Q: The target is the 50S ribosomal protein L7ae-like protein from Oscillospiraceae, with this sequence: MEDTHSLHPRVTGLRQTQKAVAKGLAARVYLACDADPALTEPLAQLCRQAGIPVEQGITMSRLGQACRIDVGCAAAAELKPQ

The starting antibody Fv, numbered sequentially along each chain, is: VH: EVQLVQSGPELKKPGASVKVSCKASGYNITDSNMNWVRQAPGQGLEWMGWIMTKFGAPTYADDFKGRFVFSLDTSVSTAYLQISSLKAEDTAVYYCERDSDSDNWGQGTLVTVSS VL: DIQVTQSPSSLSASVGDRVTITCITSTDVSDFFNWYQQKPGKVPKLLISGASKLQPGVPSRFSGSGSGTDFTLTISSLQPEDVATYYCLQDFSDIGTFGQGTKVEIK

Folding the sequences together gives this model.
Amino acid sequence: MEDTHSLHPRVTGLRQTQKAVAKGLAARVYLACDADPALTEPLAQLCRQAGIPVEQGITMSRLGQACRIDVGCAAAAELKPQ
Amino acid sequence: EVQLVQSGPELKKPGASVKVSCKASGYNITDSNMNWVRQAPGQGLEWMGWIMTKFGAPTYADDFKGRFVFSLDTSVSTAYLQISSLKAEDTAVYYCERDSDSDNWGQGTLVTVSS
Amino acid sequence: DIQVTQSPSSLSASVGDRVTITCITSTDVSDFFNWYQQKPGKVPKLLISGASKLQPGVPSRFSGSGSGTDFTLTISSLQPEDVATYYCLQDFSDIGTFGQGTKVEIK
Repeated sequence: MEDTHSLHPRVTGLRQTQKAVAKGLAARVYLACDADPALTEPLAQLCRQAGIPVEQGITMSRLGQACRIDVGCAAAAELKPQ
Repeated sequence: EVQLVQSGPELKKPGASVKVSCKASGYNITDSNMNWVRQAPGQGLEWMGWIMTKFGAPTYADDFKGRFVFSLDTSVSTAYLQISSLKAEDTAVYYCERDSDSDNWGQGTLVTVSS
Repeated sequence: DIQVTQSPSSLSASVGDRVTITCITSTDVSDFFNWYQQKPGKVPKLLISGASKLQPGVPSRFSGSGSGTDFTLTISSLQPEDVATYYCLQDFSDIGTFGQGTKVEIK
């Protein structure tokens, strides 16, 4: 039986996640712990300045699976309710 | 009205450097990221990468890691593309493009590299 | 990296013909997919975003469809002003990928 608390990001990828954060649309951000820090740290800093929760305990492979893509994923976001 | 105005055409010899500017007006340049796109004469569009304008943090496509540098000067609302050690195959039109829901492109900058 | 294969590379059709252009991606990109029109000597113009959302000012004869890996741009009735090169773009990953382009001409 699948866990109903499974990760369900609404936006995937560093560029799309950063855009959602910049627009004030992101409720929570996931940054892959095995991604290159040069790619993820600027986004992490933006999230800290905006007060957005960041989860960093997930791998690129696992985050890619949660986003339902065949490749690893360095970042994803859940969006605020509309 | 949003505008991206790029610097004029450049004629360079192999081994030289060039710096293309892209001046943003009609919005705060740090409100949207900036993409860079290349088009060689008679060829298709090629995505080079982007810069996160809030912190000046560039991301490059694999083919553009090395000699290509994106930068930003927010005090003059201008994004830059610098290409070092120019080669003949760098001859192309270079576009800046605002990464937003709106369709905003610079007019393009032709860089010609010939001996 | 996500590859995008665009076909055909060129086509020639008569005014009033239905034209279709296809792009196939190497992985599922959901609906993060755009179509652009570029006339000679001009900057690219966005026609379709989100696979199917027609941009303001774009004639209704243009439409986009698809999701995942298979995407189609359709011109329902080709007009002389539609002579251009058309490009698709996957906008899902950190680095976008353009298709190689389709040059559309009038017979």

A: All structures here, and all verdicts on whether binding goes up, goes down or holds steady, are computed rather than measured.

Q: What happens in the first trial, with light D94Q in CDR-L3?

A: It ranks worse than the starting design. The mutation trades a short acidic side chain for a longer neutral amide. Neither version can be placed on the target with confidence, so there are no reliable contacts to explain the drop. The starting sequence remains the working design.

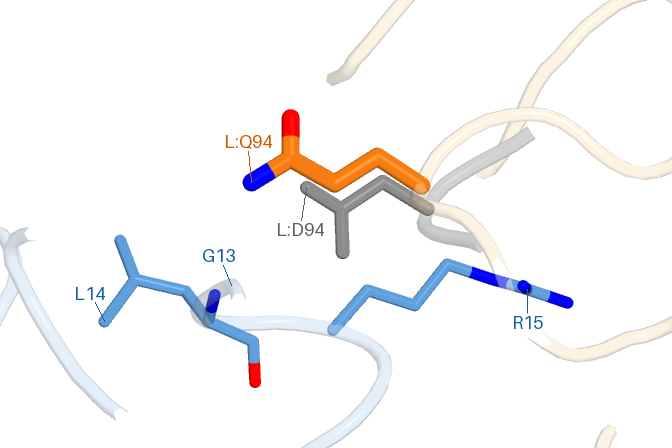
Light D94Q is shown near target Gly13, Leu14 and Arg15, with the old binder laid onto the new pose, the old side chain in gray, the new one in orange and target residues in blue. Each close-up shows one of several predicted models, with close polar atoms joined by dashes; the text goes by what most predictions agree on, which may be fewer bonds.

Q: How about heavy F55A in CDR-H2 together with light D91E in CDR-L3?

A: Predicted binding is far stronger, and a credible pose appears. Light Glu91 forms a salt bridge with target Arg15 and has backbone hydrogen bonds with Arg15 and Gln16. Heavy Ala55 just grazes target Ala38 and Pro42.

Glutamate keeps the negative charge while reaching farther than aspartate, and removing the phenyl ring may let CDR-H2 approach the target helix. Because the mutations arrive together, neither can take the credit alone. Both enter the working design.

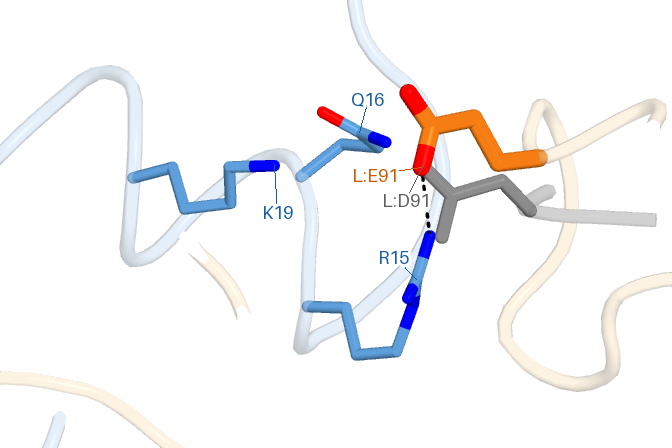
Light D91E is shown with target Arg15, Gln16 and Lys19.

Q: What does heavy M52F do, also in CDR-H2?

A: Predicted affinity rises. Heavy Met52 lies against target Leu14, Leu39 and Pro42, a hydrophobic patch between helices. Phenylalanine keeps those contacts and extends to Gln18, which suggests that a broad, rigid ring covers the patch better than a flexible chain.

Elsewhere, light Glu91 gains a salt bridge with target Lys19, and light Ser93 settles against target Thr12 and hydrogen-bonds to its backbone. Heavy Phe52 is carried forward.

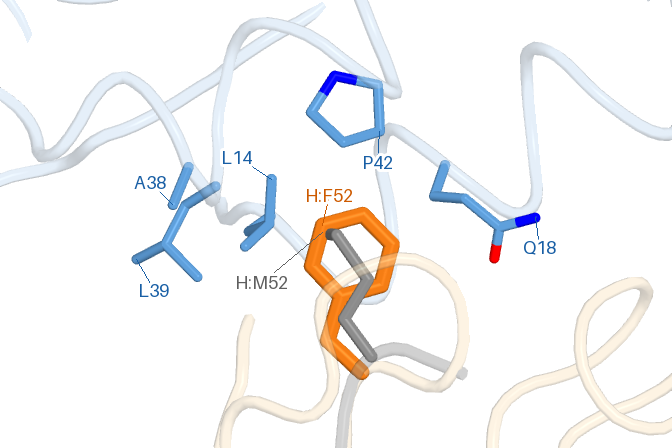
Heavy M52F is shown with target Leu14, Gln18, Ala38, Leu39 and Pro42.

Q: And heavy F52V at the same position?

A: Computed binding goes down sharply. The ring's contacts with target Leu14, Gln18, Leu39 and Pro42 give way to an uncertain pose. Valine is hydrophobic too, but it is short and branches close to the backbone, so it probably cannot span the patch. The working design keeps heavy Phe52.

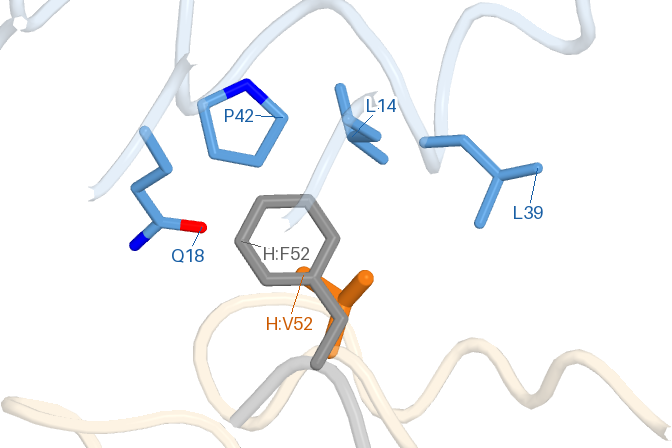
Heavy F52V is shown with target Leu14, Gln18, Leu39 and Pro42.

Q: Suppose both CDR-H2 positions gain a hydroxyl, with heavy F52Y/A55S?

A: The pair ranks far worse. Heavy Tyr52 still touches target Leu39 and Pro42 and hydrogen-bonds to the backbone of Leu43, but it loses Leu14 and Gln18. Heavy Ser55 turns a faint contact with target Ala38 into a hydrogen bond to its backbone.

The new bonds may not repay the lost packing and the cost of stripping water from the hydroxyls, although the blame cannot be divided between the mutations. Neither is kept.

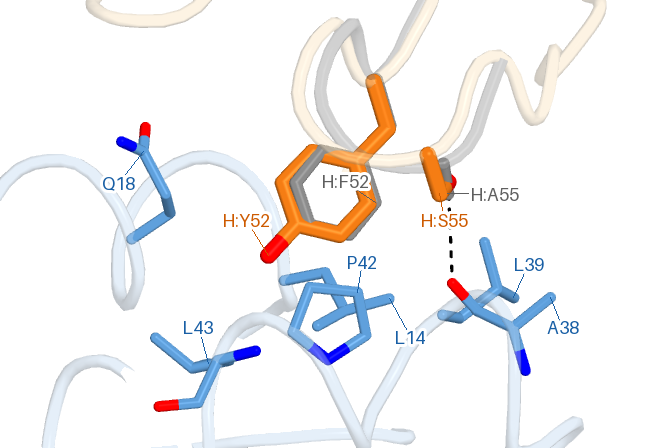
Heavy F52Y/A55S is shown with target Leu14, Gln18, Ala38, Leu39, Pro42 and Leu43.

Q: What comes of heavy D31S/S100I, in CDR-H1 and CDR-H3?

A: This is predicted to strengthen binding. Heavy Asp31 only brushes target Gln18, whereas Ser31 has a backbone hydrogen bond with it. Heavy Ser100 has no lasting partner, while Ile100 rests against target Ala22 and Lys23. An alanine and the hydrocarbon stem of a lysine offer a plausible surface for a nonpolar side chain.

Heavy Asn33 also gains packing with target Gln18, heavy Phe52 with target Leu43, and heavy Ala55 with target Pro42, though light Ser93 loses its hydrogen bond to target Thr12. Both mutations join the working design, with their separate contributions unknown.

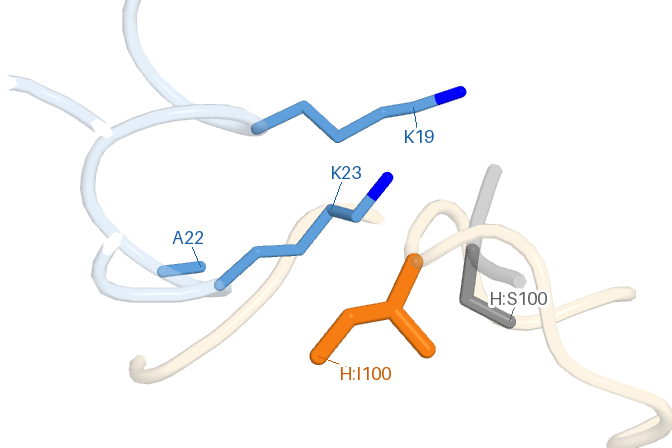
Heavy S100I is shown with target Lys19, Ala22 and Lys23.

Q: How does heavy S32R/A55W fare, in CDR-H1 and CDR-H2?

A: Predicted affinity falls steeply. In the working design, heavy Ser32 skims target Gln18 and Ala22, and heavy Ala55 sits against target Pro42. With both enlarged, the complex has no dependable arrangement.

Tryptophan may crowd the helix around Pro42, and arginine brings positive charge toward a helix already carrying Arg15, Lys19 and Lys23. Either could be responsible, and both are dropped.

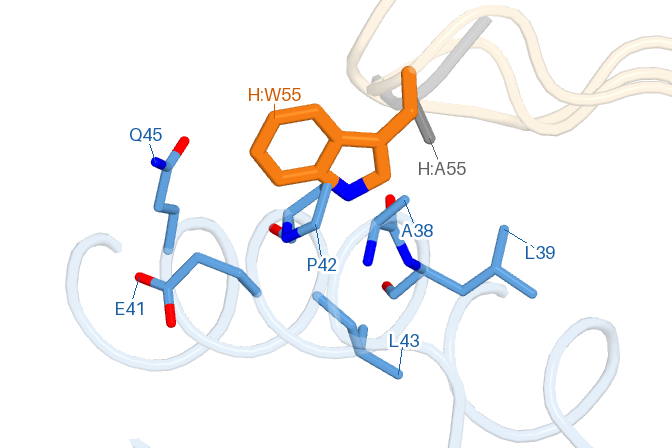
Heavy A55W is shown near target Ala38, Leu39, Glu41, Pro42, Leu43 and Gln45, with the variant laid onto the earlier design's pose.

Q: What about heavy K54G in CDR-H2 with light E91N?

A: Predicted binding is much weaker. Heavy Lys54 lies along target Pro42 and Leu46, and light Glu91 forms salt bridges with target Arg15 and Lys19. The variant cannot be positioned reliably.

Glycine removes the packing side chain and may loosen the loop, while asparagine has no charge to pair with the basic residues. The trial does not reveal which loss matters more, and the working design is unchanged.

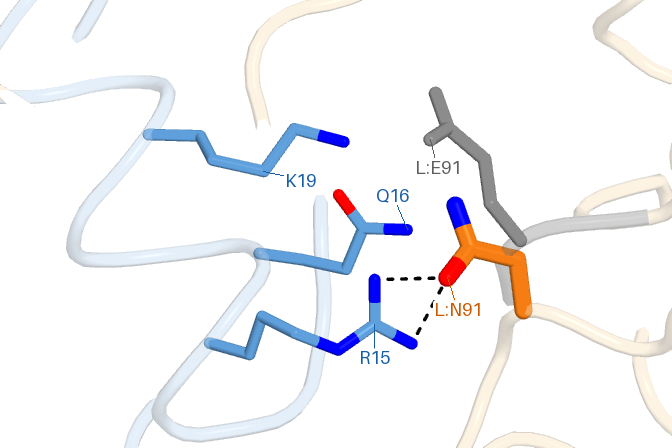
Light E91N is shown with target Arg15, Gln16 and Lys19.

Q: What if heavy F52M and light E91D restore the starting residues at those positions?

A: Computed binding goes down. Of the ring's contacts with target Leu14, Gln18, Leu39, Pro42 and Leu43, heavy Met52 retains only Leu14. Light Asp91 still forms salt bridges with target Arg15 and Lys19 and hydrogen-bonds with Gln16, but loses the backbone hydrogen bond with Arg15. Nearby, light Phe92 leaves target Thr12, and light Asp94 loses a backbone hydrogen bond with target Arg15.

The shorter acid can therefore supply the charge pairing in this model. Reduced hydrophobic coverage fits the earlier comparison of methionine and phenylalanine, but the shift in CDR-L3 may contribute too. Heavy Phe52 and light Glu91 stay.

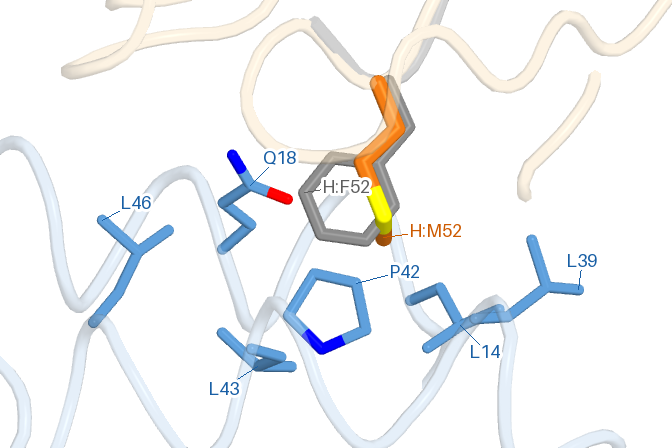
Heavy F52M is shown with target Leu14, Gln18, Leu39, Pro42, Leu43 and Leu46.

Q: Next is heavy S32D/N33D, which adds negative charge to CDR-H1. What is the result?

A: It ranks worse. Heavy Asp32 loses the serine's light touch on target Gln18 and Ala22. Heavy Asp33 keeps the asparagine's hydrogen bond to target Gln18 but not its packing. Heavy Trp47 also separates from target Arg15, heavy Phe52 from target Leu43, and heavy Ala55 from target Pro42, while light Ser93 regains its bond to target Thr12.

Neither new acid forms a salt bridge, so a basic surface nearby seems insufficient reason to add charge. The pair is set aside.

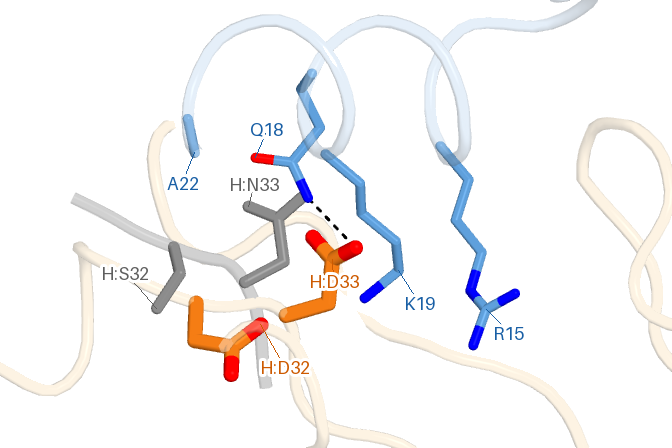
Heavy S32D/N33D is shown with target Arg15, Gln18, Lys19 and Ala22.

Q: What follows from heavy D99A in CDR-H3 and light F32A in CDR-L1?

A: Together they are predicted to weaken binding greatly. Heavy Asp99 presses against target Arg15 and forms salt bridges with Arg15 and Lys19, while light Phe32 covers target Val11 and Gln16. With alanine at both sites, no trustworthy pose emerges. A charged anchor and an aromatic contact disappear at once, so their individual importance is unresolved. The working design retains both.

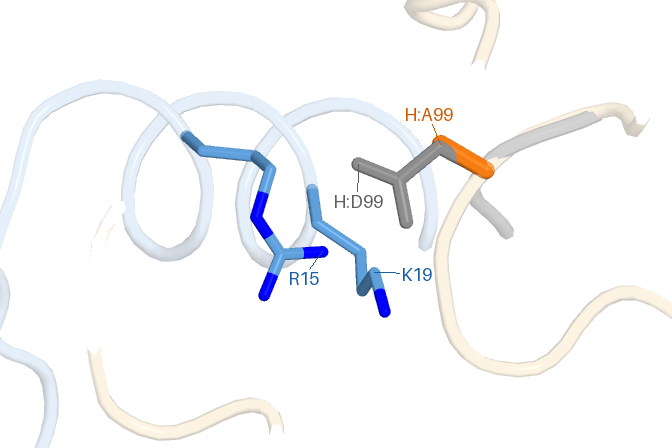
Heavy D99A is shown near target Arg15 and Lys19, with the variant laid onto the earlier design's pose.

Q: And heavy N35Y in CDR-H1 with light S93T in CDR-L3?

A: There is a large fall in predicted affinity. Heavy Tyr35, like the asparagine, makes only glancing contact with target Arg15. Light Ser93 nestles against target Thr12 and has a backbone hydrogen bond with Arg15, but Thr93 merely brushes Arg15 and Gln16.

Heavy Asp99 also loses its packing with target Arg15, light Phe92 leaves target Thr12, and light Asp94 loses its bond to the backbone of target Leu14. Extra bulk at either site may disturb the fit around Arg15. Neither mutation is adopted.

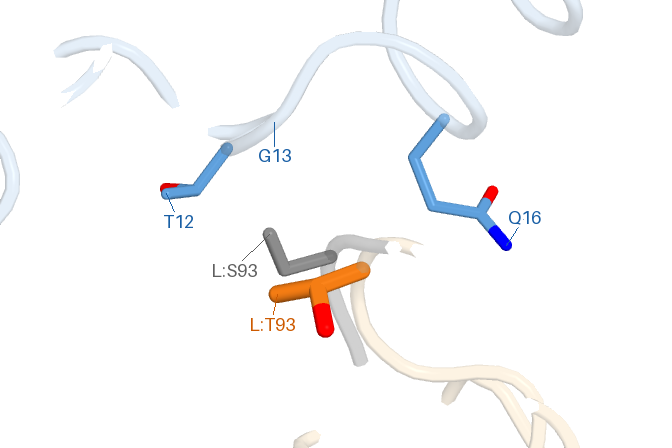
Light S93T is shown with target Thr12, Gly13 and Gln16.

Q: What happens when heavy N33D is paired with light I95T in CDR-L3?

A: Predicted binding is weaker. Heavy Asp33 now forms a salt bridge with target Arg15, touches Lys19 and has a backbone hydrogen bond with Gln18. Light Thr95 replaces the isoleucine's faint contact with a backbone hydrogen bond with target Arg15. Heavy Asn35 also bonds to that arginine, and light Asp94 gains packing against it and target Leu14.

However, heavy Asp99 loses its salt bridge and packing with target Arg15, and heavy Phe52 loses target Leu39. The new contacts appear to displace more useful ones, though neither mutation is tested alone. The working design stands.

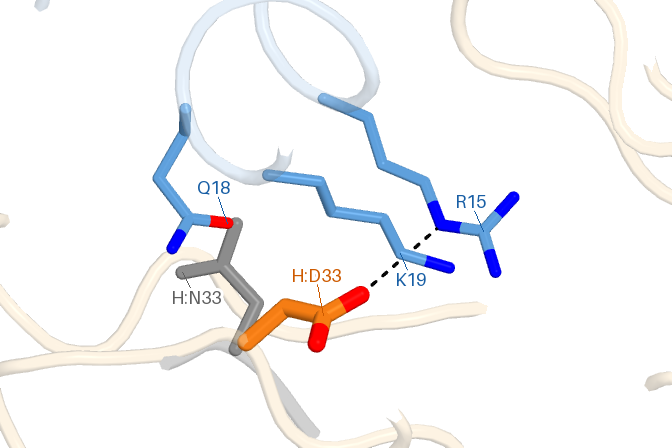
Heavy N33D is shown with target Arg15, Gln18 and Lys19.

Q: What does light D94W do by itself?

A: It ranks far worse. Light Asp94 hydrogen-bonds to the backbone of target Leu14 and Arg15, and with tryptophan the pose becomes doubtful. A short carboxylate is well suited to accepting bonds from backbone NH groups, a role the bulky indole cannot fill. The earlier drop with glutamine is consistent with a preference for aspartate, although that comparison lacks a reliable pose. Light Asp94 stays.

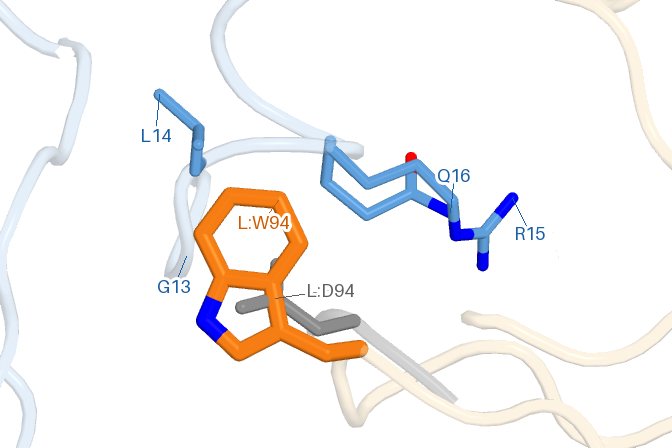
Light D94W is shown near target Gly13, Leu14, Arg15 and Gln16, with the variant laid onto the earlier design's pose.

Q: How does heavy A55P turn out?

A: Computed binding drops a long way. Heavy Pro55 touches target Pro42 as alanine does, but heavy Phe52 loses target Leu39, and heavy Lys54 loses target Pro42 and Leu46. Proline restricts the backbone and lacks an amide hydrogen, so it probably reshapes CDR-H2 at its neighbours' expense. Alanine remains in the working design.

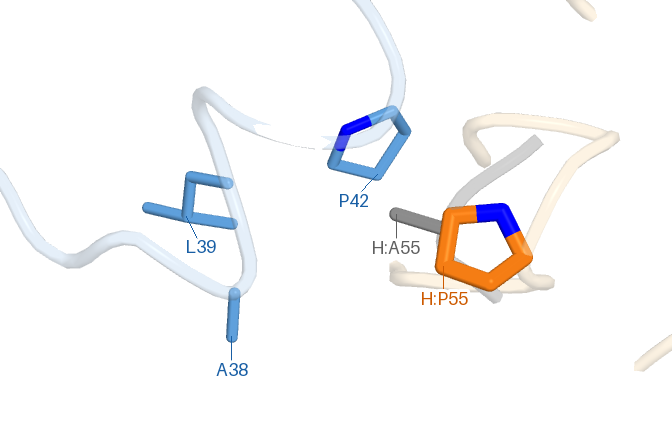
Heavy A55P is shown with target Ala38, Leu39 and Pro42.

Q: And heavy D99L?

A: Predicted affinity falls heavily. The aspartate's salt bridges with target Arg15 and Lys19 cannot form with leucine, and the binder's placement becomes uncertain. Leucine has a similar branched shape but no charge, so this single mutation supports the inference that the carboxylate matters. Heavy Asp99 is retained.

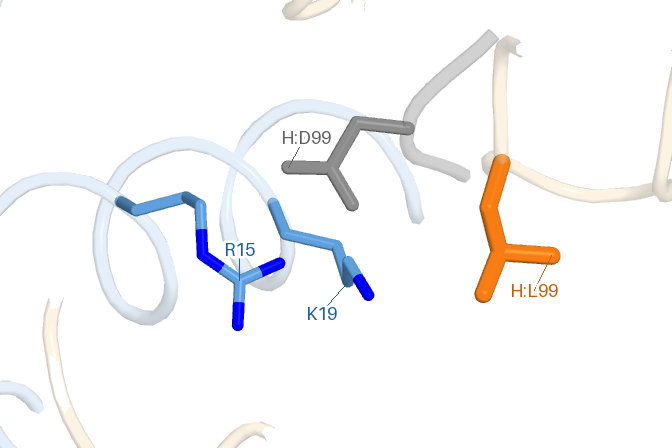
Heavy D99L is shown near target Arg15 and Lys19, with the variant laid onto the earlier design's pose.

Q: Which design is best overall?

A: It is the one carrying heavy D31S/M52F/F55A/S100I and light D91E. It ranks far better than the start and has a confidently predicted interface.

Its sequence is: VH: EVQLVQSGPELKKPGASVKVSCKASGYNITSSNMNWVRQAPGQGLEWMGWIFTKAGAPTYADDFKGRFVFSLDTSVSTAYLQISSLKAEDTAVYYCERDIDSDNWGQGTLVTVSS VL: DIQVTQSPSSLSASVGDRVTITCITSTDVSDFFNWYQQKPGKVPKLLISGASKLQPGVPSRFSGSGSGTDFTLTISSLQPEDVATYYCLQEFSDIGTFGQGTKVEIK

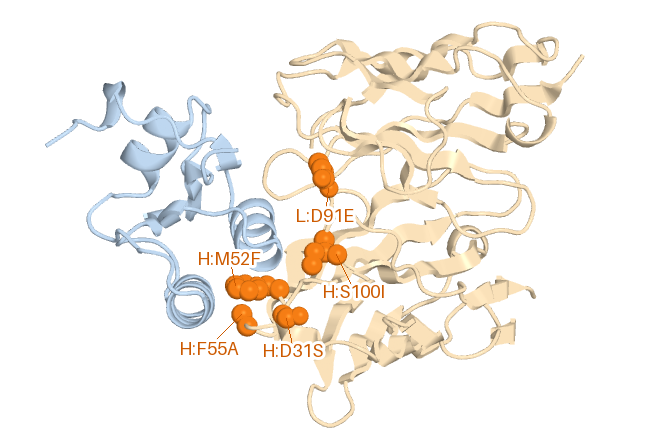
The whole final complex is shown with the target in pale blue, the binder in pale orange and the side chains that differ from the start as orange spheres.

Q: What does this target want from a binder?

A: The predictions favor well-placed acids along its basic helix. Heavy Asp99 and light Glu91 pair with target Arg15 and Lys19, and heavy Asp101 pairs with target Lys19 and Lys23. Light Asp94 supplies a short acceptor for the target backbone at Leu14 and Arg15. Neutral polar residues fit alongside, with heavy Ser31 and Asn33 at target Gln18 and light Ser93 at target Thr12 and Arg15.

They also favor a nonpolar aromatic ring at heavy position 52, covering target Leu14, Leu39, Pro42 and Leu43, supported by the long stem of heavy Lys54 and a compact heavy Ala55. Further packing comes from heavy Trp47 and Trp50 around target Arg15, heavy Ile100 at target Ala22 and Lys23, light Phe32 at target Val11 and Gln16, and light Phe92 at target Thr12 and Ile69.

The clearest things to avoid, each predicted to weaken binding on its own, are valine at heavy 52, proline at heavy 55, leucine at heavy 99 and tryptophan at light 94. Paired mutations also caution against extra acids in CDR-H1, added bulk at tight sites, and new hydrogen bonds that cost existing packing.